Scientist: The target is a YCII-related domain-containing protein from Hyphomonadaceae: MAFELLIYPPDGADMDSAMRKRLKNWLDDLRAQDLLIFAGPLYPAGAANYVHRDSGSPQIEEGPVSNETHVVSGTEYVRCKTMEEALELASRHPALELSNTRIEVREVWGLFEDDQA

The starting design is a 75-residue minibinder: GPTVEEQIAETRRAIERILRRLGIDPAEFGIPGKYSLYDVLIKEDEGLEEDVDEFFRLLRELQELYRELFRLRRQ

Computed backbone of the complex, before any changes:
């Protein structure tokens, strides 16, 4: 099974040298176990746009959908057998060292299965 | 001086140039099966630490520029 980790750091979070090393180490560990599918960087939330439609034609708005304190900044896709395993991996993510970081863990339906006959 | 929009465009181009110096095609950056953030991070151990530092400096600058743009557009 595959899980998506949606990373919500606090606003103004910085990727300093120490955080970069911890992130690389976390990713190294996942790769060594063949657990990392993809780590998706995103441009800053201020670069986002969203589309919505309440009535009539679709409308485009500048900025992220959420105006709150947490906006997604990156995603990781991981290969795990269970939600419990995905939560364990997420619990060790270095972004959690930043106060008020949230990581949303979602099961991805069937898209990343590599069947071996 | 340059507008915030012009600074954003220049900073985005600088990010693309630094990715190329790291051996990463900017068009393939963030594409599953191609290049991810991991491919940038490993370059620190390959003697390209200064270029990796510049990559992350430019990302931080870009973040600040988009925040400024967003603020100006809400006035």
């Amino acid at each position: 099974m595959a899980f998506e980790l949606l990373i919500y750091p606090p606003d103004g979070a910085d990727m300093d040298s120490a955080m970069r090393k911890r992130l690389k180490n976390w990713l190294d560990d996942l790769r060594a176990q063949d657990l990392l599918i993809f780590a998706g960087p995103l441009y800053p939330a201020g670069a986002a746009n969203y589309v919505h439609r309440d009535s009539g034609s679709p409308q485009i708005e500048e900025g992220p959908v959420s105006n709150e304190t947490h906006v997604v900044s990156g995603t990781e896709y991981v290969r795990c057998k269970t939600m419990e395993e995905a939560l364990e991996l997420a619990s060790r993510h270095p972004a959690l060292e930043l106060s008020n970081t949230r990581i949303e863990v979602r099961e991805v339906w069937g898209l990343f299965e590599d069947d071996q006959a | 001086g340059p507008t915030v929009e012009e600074q954003i465009a220049e900073t985005r181009r600088a990010i693309e140039r630094i990715l190329r110096r790291l051996g990463i095609d900017p068009a393939e950056f963030g594409i599953p099966g191609k290049y991810s953030l991991y491919d940038v991070l490993i370059k620190e151990d390959e003697g390209l630490e200064e270029d990796v530092d510049e990559f992350f400096r430019l990302l931080r600058e870009l973040q600040e520029l988009y925040r400024e743009l967003f603020r100006l557009r809400r006035q």

Where do they meet?

Colleague: The binder's second helix lies against a target helix spanning Arg20 to Arg31. The preceding binder loop meets target Phe38 and Pro41, and the third helix stretches from target Arg20 past Tyr43 to Glu62. All structures and outcomes here are computed, not measured. Each round mutates the template, the best binder so far.

Scientist: Could tyrosine 38 to isoleucine give the binder a tighter hold?

Colleague: No, a looser hold is predicted. Tyr38 rests against target Leu27, Asp28 and Arg31 and hydrogen-bonds to Asp28. The variant cannot be placed reliably, but isoleucine presumably misses the ring's reach and its hydroxyl.

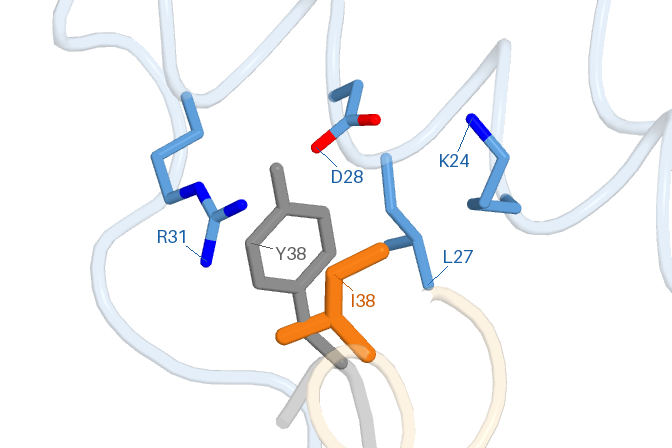
Tyrosine 38 (old, gray) to isoleucine (new, orange), with target Lys24, Leu27, Asp28 and Arg31 (blue). Here and below, any dashes link polar atoms that lie close in one sampled model; the discussion ignores those that don't recur across predictions.

Scientist: Does proline 32 to serine leave affinity intact?

Colleague: No, predicted affinity drops. This loop proline leans on target Phe38. The new pose is uncertain, but flexible, polar serine may suit that aromatic ring less.

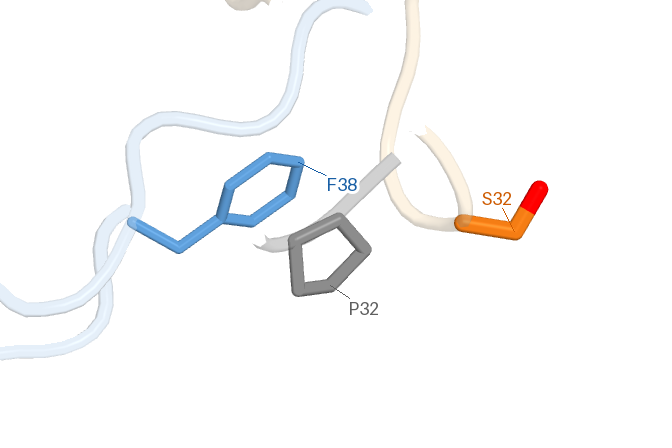
Proline 32 to serine, overlaid on the earlier pose beside target Phe38.

Scientist: Should isoleucine 42 to serine be carried forward?

Colleague: It is optional; modelled binding seems unaffected, so the template stays. This second-helix position mostly loses its contact with target Lys24, which binder Tyr38 picks up, perhaps compensating. Binder Phe29 also leaves target Pro41.

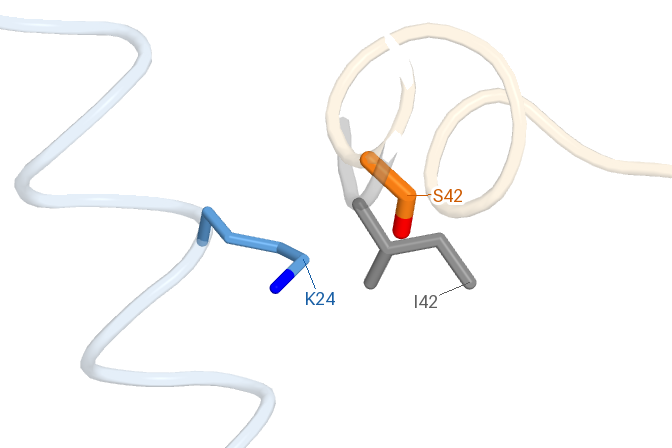
Isoleucine 42 to serine, beside target Lys24.

Scientist: Do glycine 30 to valine and aspartate 53 to glutamate together damage the interface?

Colleague: Yes, predicted binding suffers. In the binder, loop Gly30 grazes target Phe38, and third-helix Asp53 forms a salt bridge with target Arg20. Valine might strain the loop, or longer glutamate misplace the charge, but with two mutations and no dependable pose, the cause stays open.

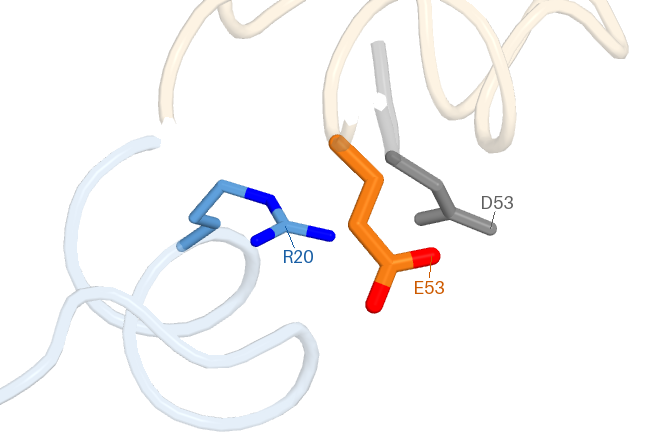
Aspartate 53 to glutamate, beside target Arg20.

Scientist: Does the glutamate 44 to tyrosine variant hold on more tightly?

Colleague: Yes, by prediction, and it becomes the template. This second-helix position trades a salt bridge with target Arg20 for a hydrogen bond to it and packing against Arg20 and Lys21, whose long carbon stems probably suit a ring. Binder Glu49 gains a salt bridge with target Lys21, and binder Asp45 settles against target Lys24, though near the like-charged Asp28. Binder Phe56 loses target Met15.

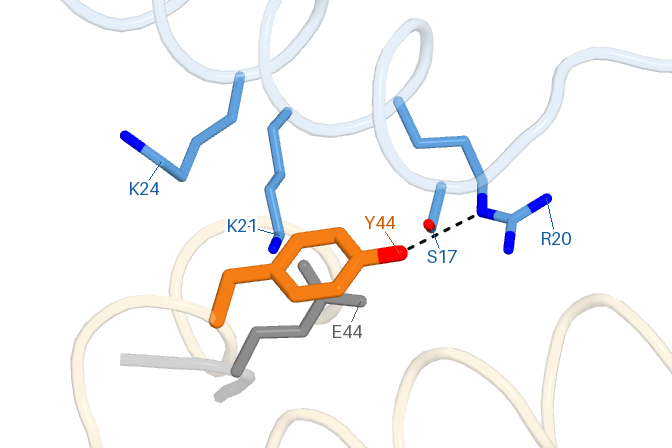
Glutamate 44 to tyrosine, with target Ser17, Arg20, Lys21 and Lys24.

Scientist: Which binds more tightly, the leucine 59 to tyrosine variant or the template?

Colleague: The variant, by a large predicted margin, so it becomes the template. Leu59, in the third helix, has no consistent target contact. Tyrosine hydrogen-bonds to the backbone of target Leu42 and lies against Tyr43 and Pro44. Anchoring that loop apparently outweighs binder Leu37 losing target Pro41.

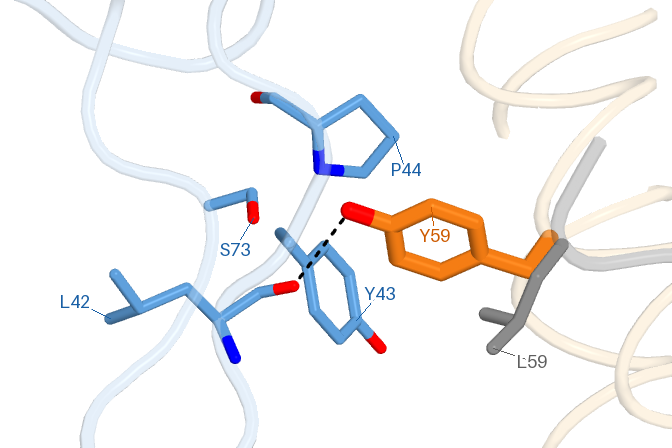
Leucine 59 to tyrosine, with target Leu42, Tyr43, Pro44 and Ser73.

Scientist: Could tyrosine 38 to arginine, with arginine 73 to glutamate, tighten the hold?

Colleague: No, the computed hold is far looser, with no trustworthy pose. Arginine replaces the ring beside positive target Arg31, while glutamate replaces the third helix's salt-bridge partner for target Glu62. Either could introduce repulsion.

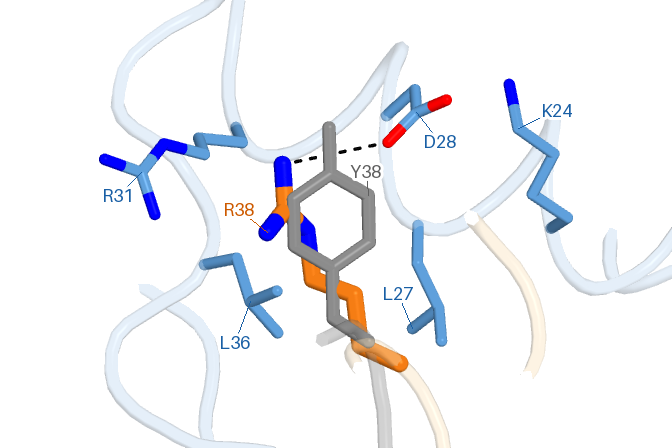
Tyrosine 38 to arginine, with target Leu27, Asp28, Arg31 and Leu36.

Scientist: Does phenylalanine 56 to proline preserve affinity?

Colleague: No, predicted affinity falls sharply. Phe56 presses against target Arg20, and the variant has no clear placement. Proline removes the aromatic ring and may also distort the third helix.

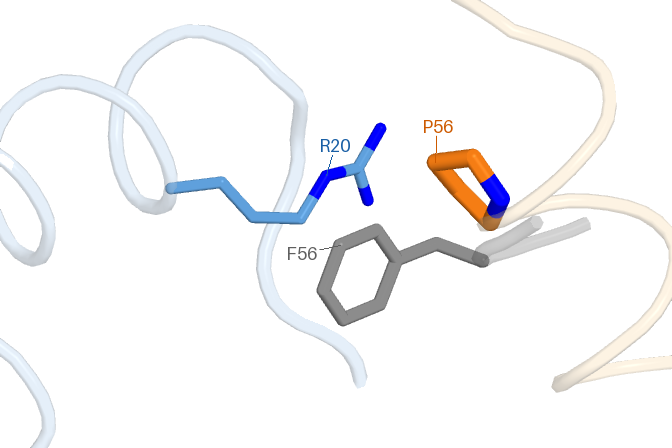
Phenylalanine 56 to proline, overlaid on the earlier pose beside target Arg20.

Scientist: Should serine 36 to tyrosine and lysine 43 to serine go in?

Colleague: No, together they badly undermine modelled binding. Binder Ser36 sits in the loop against target Phe38 and Ala39, while second-helix Lys43 makes no lasting target contact. Tyrosine might crowd the target strand, but the pose is unresolved and neither mutation is tested alone.

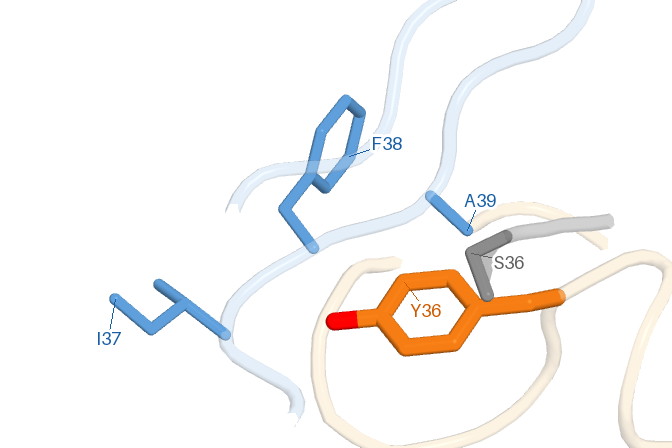
Serine 36 to tyrosine, with target Ile37, Phe38 and Ala39.

Scientist: Does isoleucine 42 to histidine damage the interface?

Colleague: Yes, binding is expected to suffer. Both side chains only brush target Lys24 and Asp28, so the contacts don't explain it.

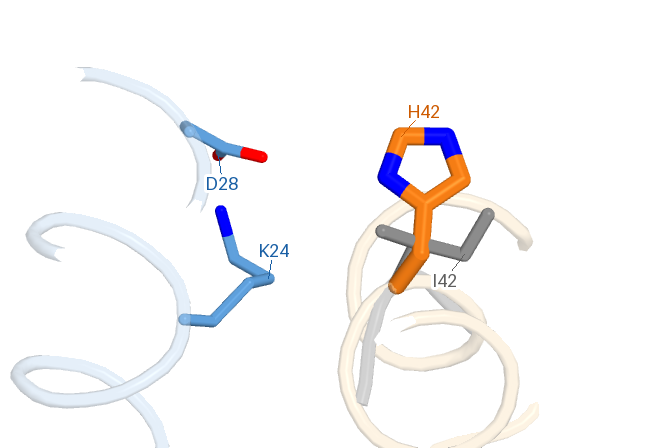
Isoleucine 42 to histidine, with target Lys24 and Asp28.

Scientist: Does the leucine 41 to methionine variant grip more tightly?

Colleague: Seemingly not; its predicted grip loosens. From the second helix, both residues contact target Arg20, Leu23 and Lys24. With the partners unchanged, a better fit for branched, less flexible leucine is only a guess.

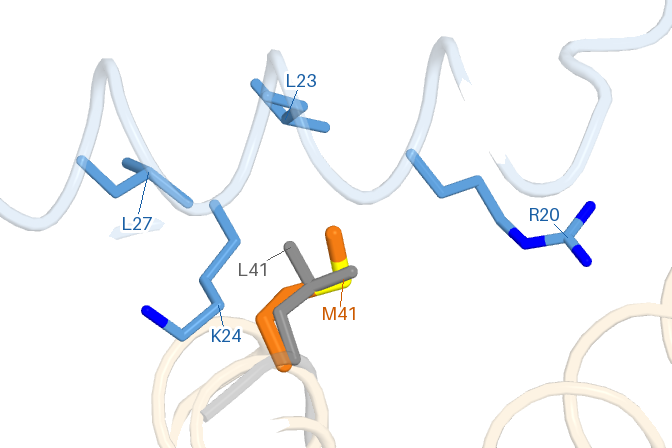
Leucine 41 to methionine, with target Arg20, Leu23, Lys24 and Leu27.

Scientist: How does arginine 60 to histidine compare with the template?

Colleague: They look equivalent in predicted binding, so the template stays. Both residues reach target Asp14 from the third helix, which suggests some tolerance here.

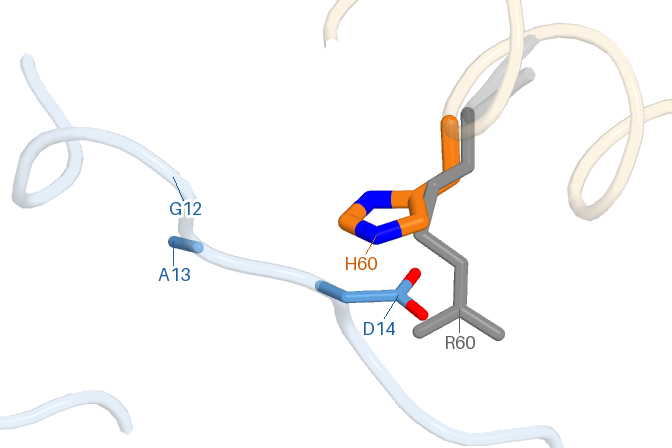
Arginine 60 to histidine, with target Gly12, Ala13 and Asp14.

Scientist: Could phenylalanine 56 to leucine tighten the hold?

Colleague: No, a far looser hold is predicted, without a convincing pose. Leucine is hydrophobic and suits helices, so this loss, together with proline's, suggests that target Arg20 needs the flat ring itself.

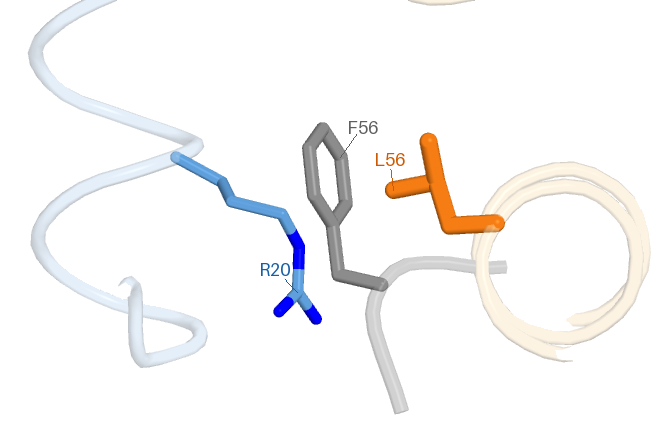
Phenylalanine 56 to leucine, beside target Arg20.

Scientist: Does proline 32 to tyrosine leave affinity intact?

Colleague: No, computed affinity drops steeply. The contact with target Phe38 disappears, although binder Leu37 regains target Pro41. Since small serine and large tyrosine both lose, proline's shaping of the loop probably matters.

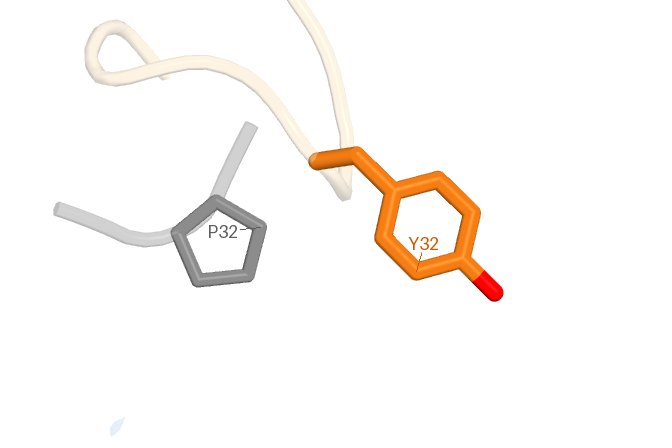
Proline 32 to tyrosine, with the old binder overlaid on the new pose.

Scientist: Should tyrosine 38 to tryptophan be adopted?

Colleague: No, it weakens predicted binding. Tryptophan keeps the hydrogen bond to target Asp28 and contacts with Leu27 and Arg31, but stops packing against Asp28 and Leu36. Shape seems to count alongside hydrogen bonding.

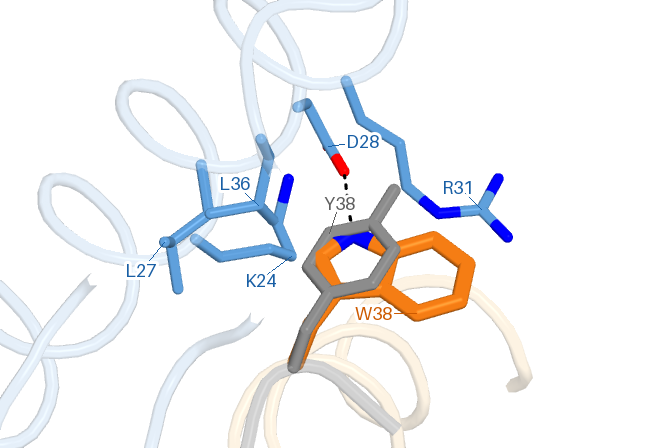
Tyrosine 38 to tryptophan, with target Leu27, Asp28, Arg31 and Leu36.

Scientist: Would aspartate 53 to proline harm the interface?

Colleague: Yes, modelled binding suffers heavily, and the placement becomes uncertain. Proline cannot form the salt bridge with target Arg20 and may disrupt the third helix.

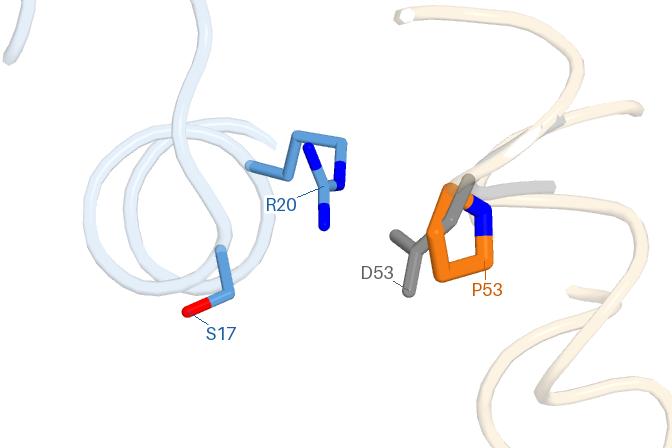
Aspartate 53 to proline, with target Ser17 and Arg20.

Scientist: Does the leucine 41 to alanine variant hold on more tightly?

Colleague: Seemingly not; its predicted grip loosens greatly. No reliable pose emerges, but alanine probably leaves a gap against target Arg20, Leu23 and Lys24. Methionine keeps those contacts and costs less.

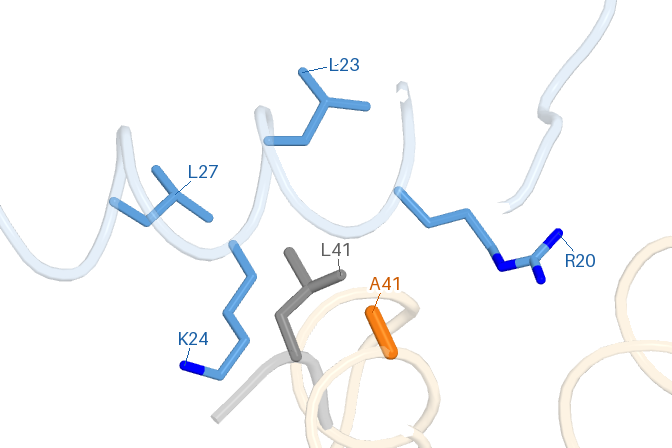
Leucine 41 to alanine, with target Arg20, Leu23, Lys24 and Leu27.

Scientist: Which binds more tightly, the template or a variant with glutamine 63 to aspartate and phenylalanine 70 to arginine?

Colleague: The variant, by prediction, and both third-helix mutations are kept. Position 63 retains target Pro44, while position 70 retains target Glu62 and adds Gly63. Both new side chains hydrogen-bond to the backbone of target Gly46, which may be accessible because glycine has no side chain. Binder Leu37 also regains target Pro41. Neither mutation can be credited alone.

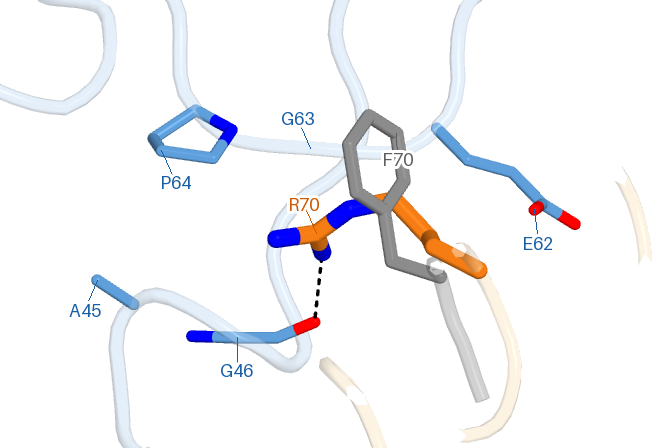
Phenylalanine 70 to arginine, with target Gly46, Glu62 and Gly63.

Scientist: Which design is best overall?

Colleague: That one, carrying Tyr44, Tyr59, Asp63 and Arg70. Its interface is confidently modelled, and its predicted binding is far better than the start's: GPTVEEQIAETRRAIERILRRLGIDPAEFGIPGKYSLYDVLIKYDEGLEEDVDEFFRLYRELDELYRELRRLRRQ

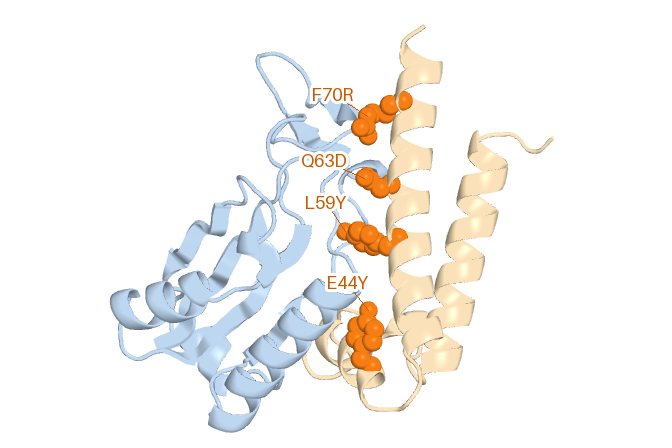
The final complex, with the target pale blue, the binder pale orange and the mutated side chains as orange spheres.

Scientist: What does this target want from a binder?

Colleague: Along the target helix, the predictions favor close-fitting rings and a branched hydrophobic side chain: binder Tyr38, Tyr44, Phe56 and Leu41, with Asp53 supplying a negative charge for target Arg20. Along target Leu42 to Gly46, they favor side chains that hydrogen-bond to backbone, above all binder Tyr59, then Asp63 and Arg70 as a pair. Beside target Phe38, they favor binder Pro32.

Binder position 42 tolerates serine but not histidine, while 60 tolerates histidine. Losses from paired mutations suggest caution at binder positions 30, 36, 43 and 73. Most clearly, the predictions argue against proline at 53 or 56, shrinking Leu41, removing the Phe56 ring, or replacing Pro32 or Tyr38.